# Minibinder mutations against an Imm50 family immunity protein

The target was an Imm50 family immunity protein from an unclassified Clostridium, possibly a single domain of it.

Target sequence: MFTWYDCLDNNKFLITLYNSVPMLGEVQITKLAISDSGNRITIAFKMPFYPESPPKKWKERNYNSAMLELDFFAISMLNINANTNYYIGNIEIKRTENQLIDITISGNINVQFQAESGLIQSVEGYILRSE

Starting binder: MSADMSKIESAMRYFFKEGKFPDRLLERLGVEIVKVESPTTVYFRYEGQLYRAYLDEDGEFQIEPV

Computed backbone of the complex, before any changes:
């Protein structure tokens, strides 16, 4: 079975955090950035739930949430459509037959692009405060 | 600059900023990292030619054959 993180570089730390890394359903997207003259896209989002096996330092800091930042390189076929702010969507990341990466976000924001590679730039704990 | 060289430049700039190589991109391009001399100087081979990517004294990005 193919999982969304298998085609991304630097994924080992993420795998240690969860019994099974969750699918990215209805996640809050906190950053969508186009940079490097359109050759790089950055997506940051809140994980659906806090890791079952967090690092000791995260426990010491009373973190209750995790955020990922992904960077994708050599972008093509970029489409973005959004009618609102406060983005929530389903993120799908999969390898194509041509060994490219297809990225789609489906929700109140719709994003579609291909990349030649992607990596997990960071996996960071934080405190999500309830009001 | 060729399409490949533009992607190579993007990868090297990313390394100088983030300290990480987009390894799969470099593999697809046939780029071999020969030496990381410093956080801002990298030697790589592409199509048989040795190149140096670096930030110069003014902080400007450079790629040149060696």
């Amino acid at each position: 079975m193919f999982t969304w993180y298998d085609c991304l570089d630097n994924n080992k730390f993420l795998i240690t955090l969860y019994n099974s890394v969750p699918m990215l359903g209805e996640v809050q997207i906190t950053k969508l950035a186009i940079s490097d003259s359109g050759n790089r896209i950055t997506i940051a989002f809140k994980m659906p739930f806090y890791p079952e096996s967090p690092p000791k330092k995260w426990k010491e800091r009373n973190y209750n949430s995790a955020m990922l930042e992904l960077d994708f390189f050599a972008i093509s076929m970029l489409n973005i459509n959004a009618n609102t702010n406060y983005y929530i969507g389903n993120i799908e990341i999969k390898r194509t037959e041509n060994q490219l990466i297809d990225i789609t976000i489906s929700g109140n924001i719709n994003v579609q692009f291909q990349a030649e590679s992607g990596l997990i730039q960071s996996v960071e704990g934080y405190i999500l405060r309830s009001e | 600059m060729s399409a490949d060289m533009s992607k190579i430049e993007s990868a090297m700039r990313y390394f100088f900023k983030e300290g990480k190589f987009p390894d799969r991109l470099l593999e697809r391009l046939g780029v071999e990292i020969v030496k990381v001399e410093s956080p801002t100087t990298v030697y790589f081979r592409y199509e048989g030619q040795l190149y140096r990517a670096y930030l110069d004294e003014d902080g400007e990005f450079q790629i040149e054959p060696v």

The 66-residue binder met the target through two helices and their connecting loop. Helix 1 crossed the target's strands, with Y14 lying over target R40, D71, F73 and L119. Helix 2 reached the loop around target D9 and the strand carrying target E116.

All structures and binding changes here came from computational modelling, not measurement. Each mutant was built on the reference, the best design at that point, and compared with it. Residues belong to the binder unless labelled as the target's.

## Helix 1 and the target's strands

In E18K+D23N, helix 1 lost a glutamate hydrogen-bonded to target Q121, and helix 2 lost an aspartate whose backbone bonded to target D9. Predicted binding was about unchanged, and neither mutation was kept. K18 rested against target Q121, while N23 retained the backbone bond without placing a negative charge beside target D9.

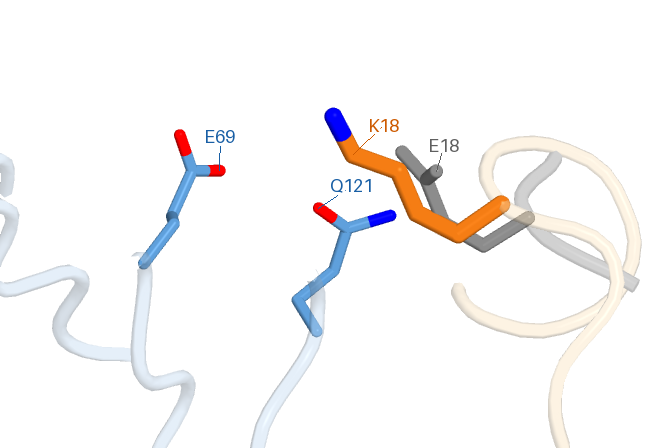
E18K near target E69 and Q121, with the old side chain gray, the new one orange and target residues blue. Each close-up shows one of several predicted models, with close polar atoms joined by dashes; the text counts only contacts that most of the models share.

Y14L+R28V replaced the central tyrosine, hydrogen-bonded to target D71, and a helix 2 arginine that paired with target E116 and bonded to the backbone of target Q99. The mutant was predicted to bind far more weakly, with no reliable placement on the target. Neither aliphatic replacement could supply those polar interactions, so either may have been responsible.

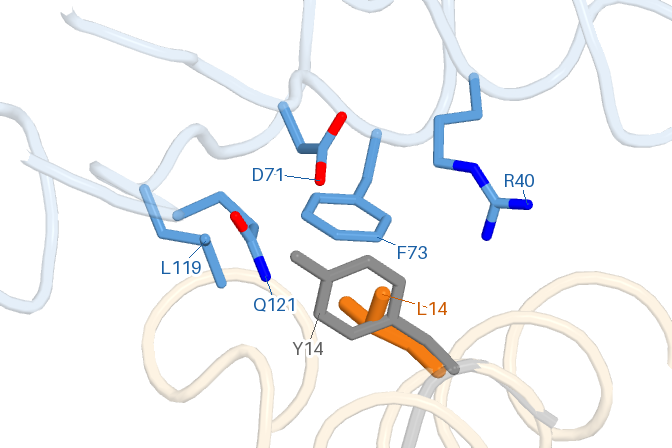
Y14L laid onto the reference pose, with target R40, D71, F73, L119 and Q121.

K17E+E18K swapped neighboring charges: K17 had sat near the positive target R40, and E18 had bonded to target Q121. The swap was predicted to strengthen binding and became the reference. E17 formed a salt bridge with target R40, and K18 lay against target Q121. Turning repulsion into attraction was the likeliest explanation, although K17E was not tested alone.

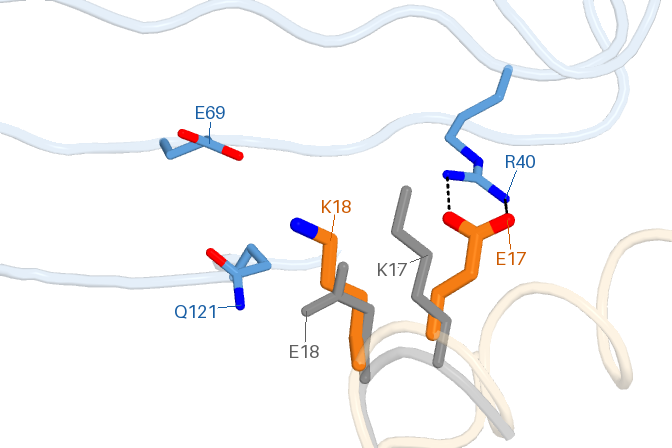
K17E+E18K with target R40, E69 and Q121.

S6V+Y14H changed a serine that grazed target N39, along with the tyrosine covering target R40, D71, F73 and L119. This was expected to be a stronger binder, and both mutations were carried forward. V6 remained peripheral. H14 still lay against target R40, D71 and F73 but now hydrogen-bonded to target R40 and Q121. K18 gained a salt bridge with target E69, though it also neared target K31. The smaller polar ring may have suited this charged surface, but the mutations' shares were unresolved.

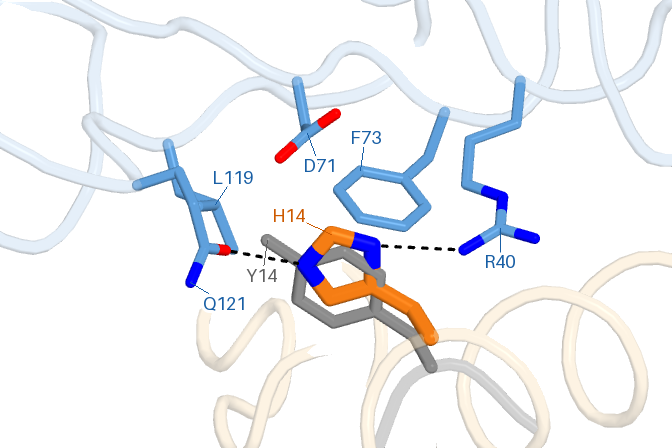
Y14H among target R40, D71, F73, L119 and Q121.

## The connecting loop and its flanking helices

K20T+P22F altered the loop, where K20 bonded to the backbone of target Q121 and P22 sat against target F73. It was predicted to weaken binding sharply, and the model found no dependable pose. Losing lysine's reach, or exchanging a rigid proline for a bulky ring, could have disturbed the loop's fit.

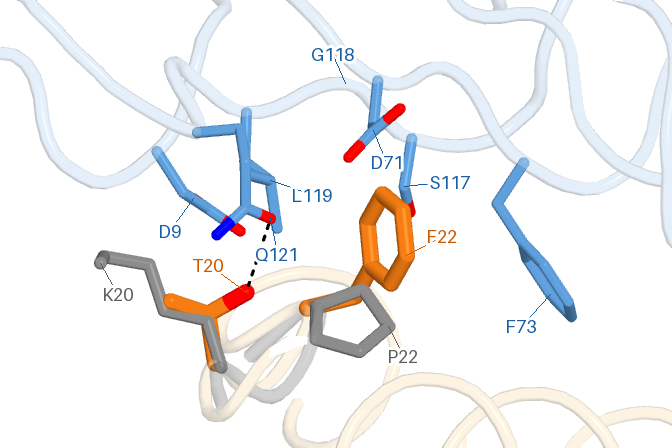
K20T+P22F with nearby target residues, including F73, L119 and Q121.

H14Q+R24V removed the histidine over target D71 and F73, and an arginine that now paired with target D9 and hydrogen-bonded to the backbone of target D6, C7 and L8. A much weaker binder was expected, and its position was uncertain. Glutamine lacked a ring and valine lacked arginine's hydrogen-bond donors, so both sites plausibly suffered.

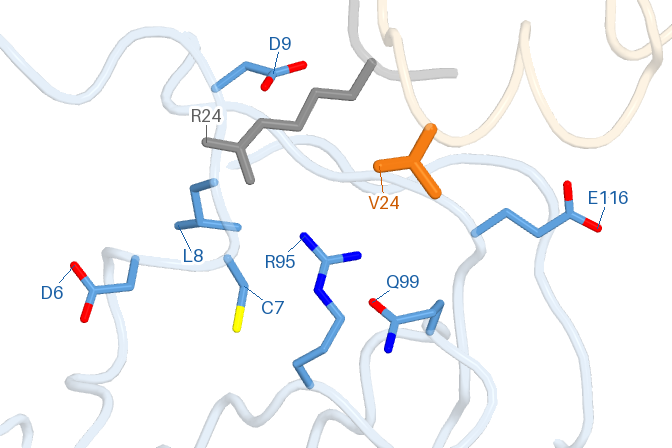
R24V beside target D6, C7, L8 and D9.

V6S+S10T restored the serine near target N39 and replaced another that bonded to target D36. Predicted binding held about level, so the reference stayed. S6 bonded to target N39, T10 bonded to target D36 and N39 while touching target F73, and R13 paired with target D36. These added contacts brought no evident benefit.

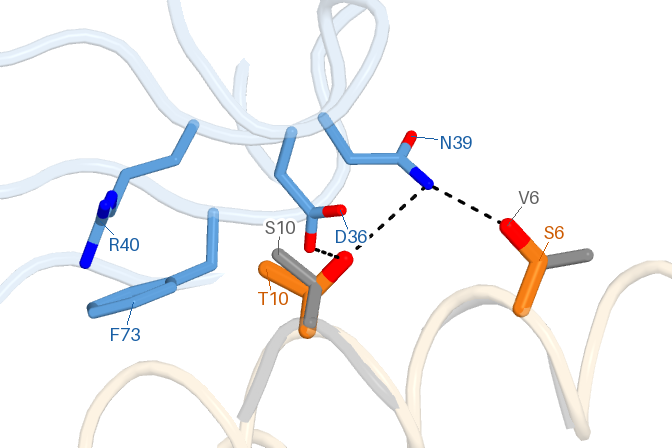
V6S+S10T with target D36, N39, R40 and F73.

In F21R+L25Y, the original loop phenylalanine only brushed target L119, while the helix 2 leucine leaned on target F73. The pair was predicted to weaken binding greatly. R21 made no lasting target contact, Y25 touched target F73 and S117, and H14 traded its bond to target R40 for one to target D71. Tyrosine may have crowded the interface, or F21 may have supported the binder's own fold.

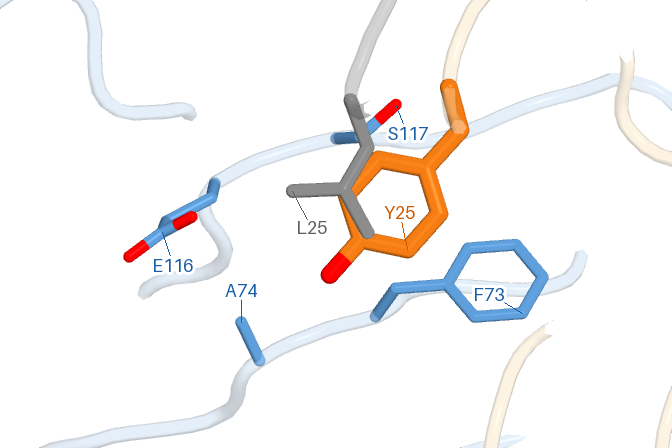
L25Y with target F73, A74, E116 and S117.

K7N+P22A shortened a helix 1 lysine that lay on target A74 and paired with target E116, and removed the proline against target F73. The mutant was predicted to bind much more weakly and could not be placed reliably. A lost salt bridge and a looser loop were both plausible causes.

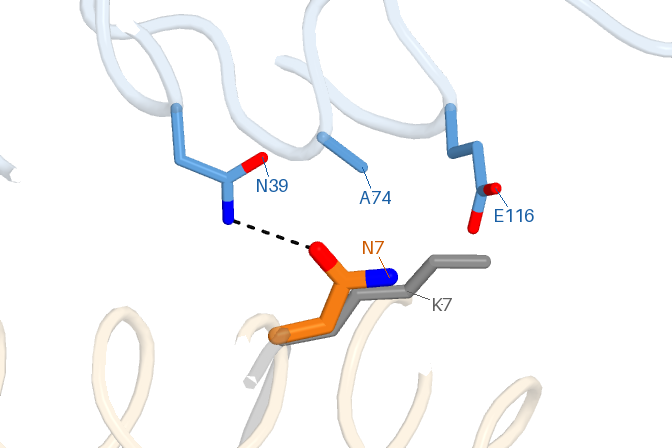
K7N with target N39, A74 and E116.

P22M+R24H exchanged the proline on target F73 and the arginine engaging target D6 through D9. It was expected to be a far weaker binder, without a trustworthy pose. Methionine kept hydrophobicity but not rigidity, and histidine was shorter than arginine and largely uncharged; either difference could have mattered.

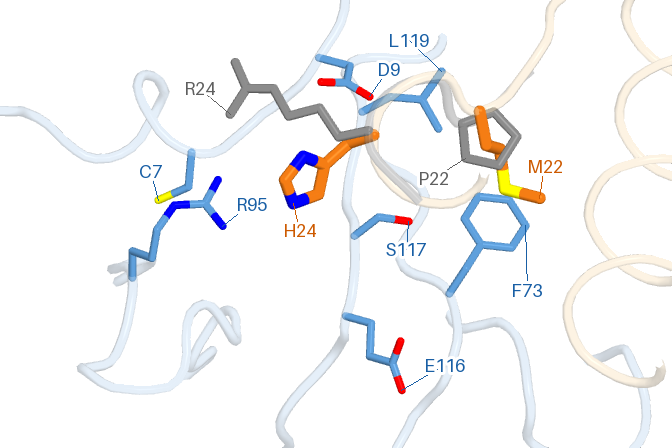
P22M+R24H with surrounding target residues, including C7, D9 and F73.

K20M+I63T replaced the loop lysine bonded to target Q121 and a strand 4 isoleucine without steady target contact. The mutant was predicted to bind more tightly and became the reference. M20 nestled against target N10, L119 and Q121, R13 gained a salt bridge with target D36, and T63 stayed off the interface. A flexible nonpolar chain probably suited the patch around target L119, though an indirect effect of I63T could not be excluded.

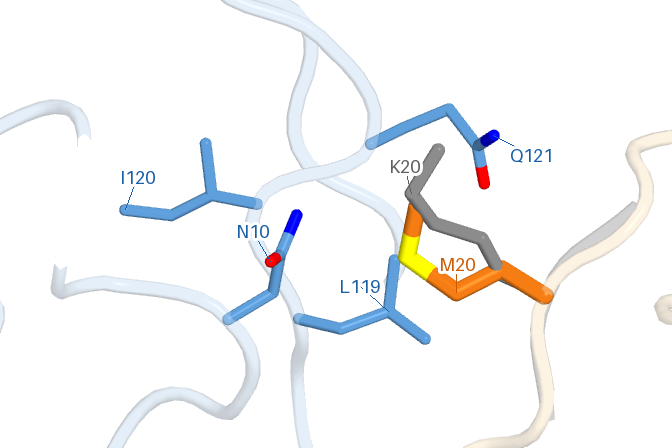
K20M with target N10, L119, I120 and Q121.

## Helix 2 and the charged contacts of helix 1

E17S+L25Y changed the glutamate paired with target R40 and a leucine that now only skimmed target F73, E116 and S117. It was predicted to weaken binding severely. S17 hardly reached target R40, while Y25 pressed against target F73, A74, E116 and S117. The missing salt bridge may have contributed, and L25Y's presence in both this mutant and F21R+L25Y suggested that tyrosine was too bulky.

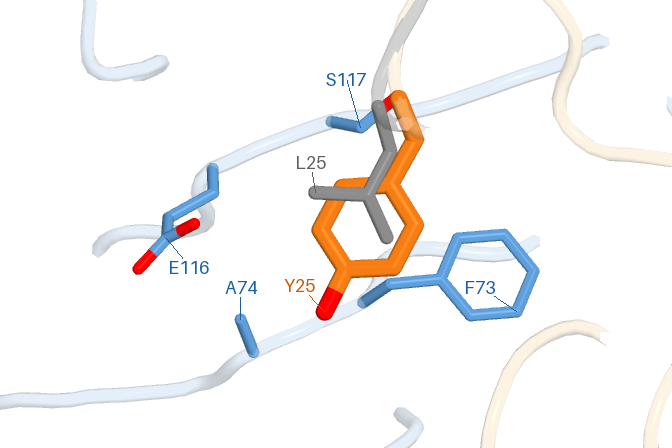
L25Y near target F73, A74, E116 and S117.

V6I+D23N enlarged the valine at the edge of target N39 and neutralized the aspartate whose backbone bonded to target D9. Binding was predicted to stay much the same, and neither mutation was retained. I6 remained marginal and N23 kept the bond, consistent with a main-chain contact that needed no particular side chain.

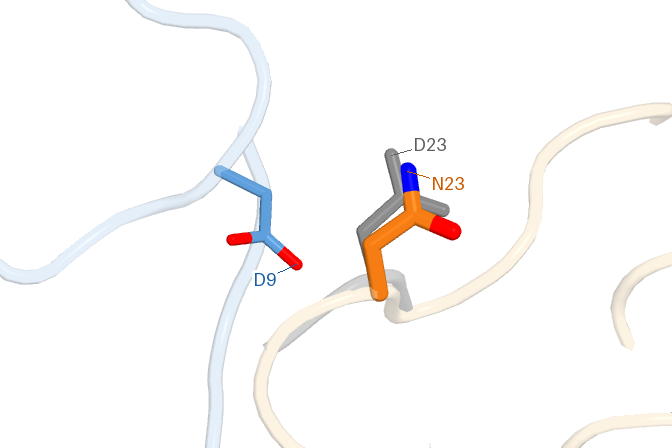
D23N beside target D9.

K18M+R24E removed two positive charges: K18 now paired with target E69 and D71, and R24 with target D9. The mutant was predicted to bind far more weakly, with no credible pose. Methionine could form no salt bridges, and glutamate would probably be repelled by the target's acidic loop.

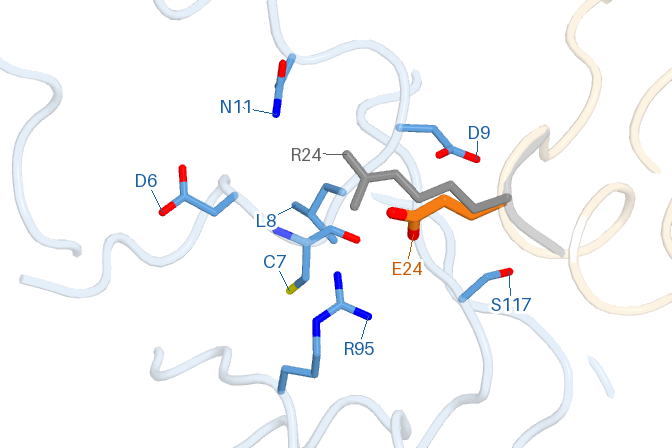
R24E laid onto the reference pose, near target D6, C7, L8 and D9.

R13Q+R24Y replaced the arginines paired with target D36 and D9, respectively. A weaker binder was expected. Q13 only grazed target D36 and R40. Y24 kept the backbone bond to target D9 and lay against target R95 and S117, but lost the bonds to target D6, C7 and L8. The ring's contacts apparently did not make up for the lost polar interactions.

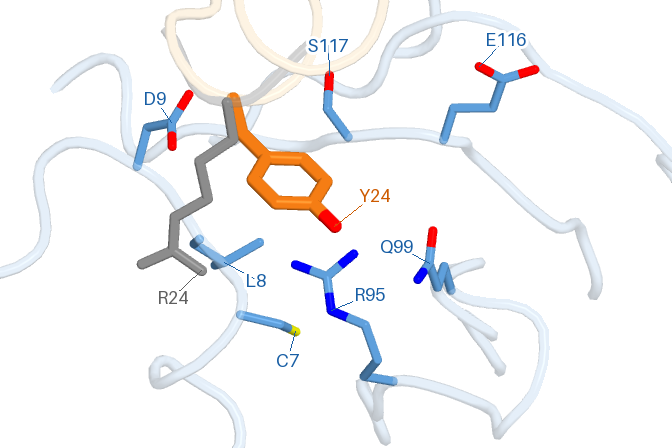
R24Y with neighboring target residues, including D9, R95 and S117.

H14Y+K18H changed the histidine bonded to target R40 and Q121 and the lysine paired with target E69 and D71. Predicted binding was essentially unaltered, leaving the reference in place. Y14 regained its original contacts, including the bond to target D71, and H18 bonded to target Q121. The pair seemed to offer an alternative way of satisfying the same polar patch.

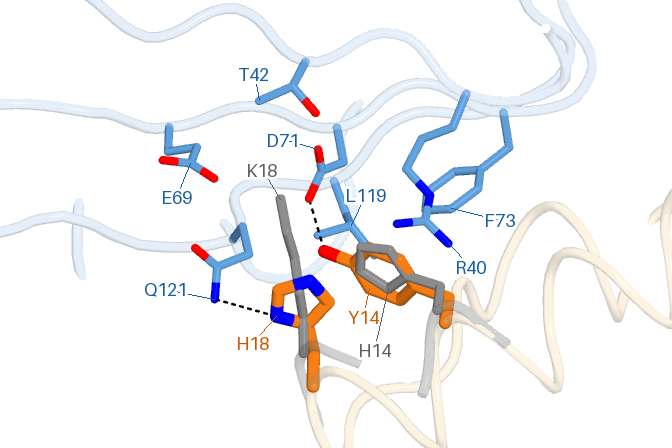
H14Y+K18H with nearby target residues, including R40, E69, D71 and Q121.

E17R+F21L reversed the charge paired with target R40 and shrank a phenylalanine lightly touching target D9 and L119. It was predicted to weaken binding. R17 had no stable target contact, and L21 just brushed target L119. Losing the salt bridge fitted the other results at position 17, although F21L may have contributed.

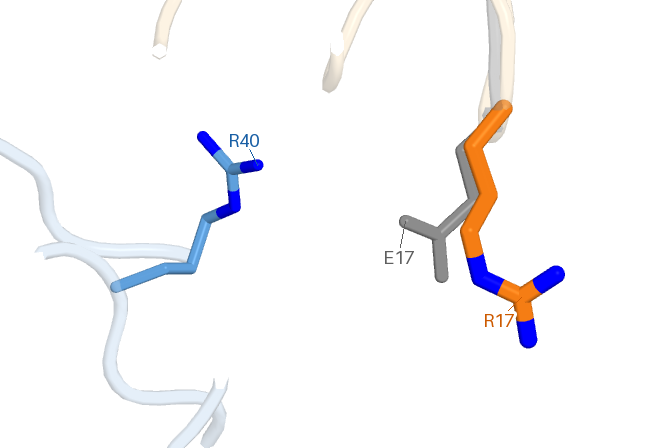
E17R with target R40.

## What the target wanted

The best design carried S6V+Y14H+K17E+E18K+K20M+I63T. It was predicted to bind far more tightly than the start, through a confidently modelled interface.

Final binder: MSADMVKIESAMRHFFEKGMFPDRLLERLGVEIVKVESPTTVYFRYEGQLYRAYLDEDGEFQTEPV

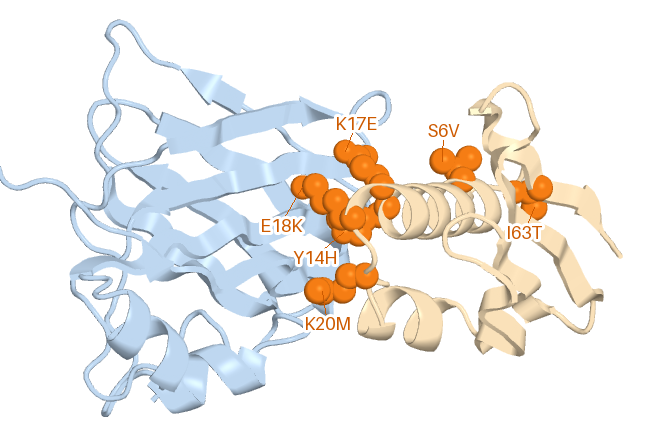
The final complex, with the target pale blue, the binder pale orange and side chains that differ from the start as orange spheres.

Along helix 1, the predictions favored complementary charges: E17 for target R40, K7 for target E116, R13 for target D36 and K18 for target E69 and D71. Position 14 suited a hydrogen-bonding ring over target D71 and F73, either histidine or tyrosine, and H18 was tolerated alongside Y14.

In the loop and helix 2, they favored a flexible nonpolar M20 near target L119, a compact P22 against target F73, and R24 reaching target D6 through D9. Positions 6, 10 and 23 tolerated the modest changes tried.

Because mutations came in pairs, individual effects remained inferences. The predictions argued against replacing F21, P22 or R24, putting tyrosine at 25, giving up the negative charge at 17, or stripping polar groups from 14 and 28 together.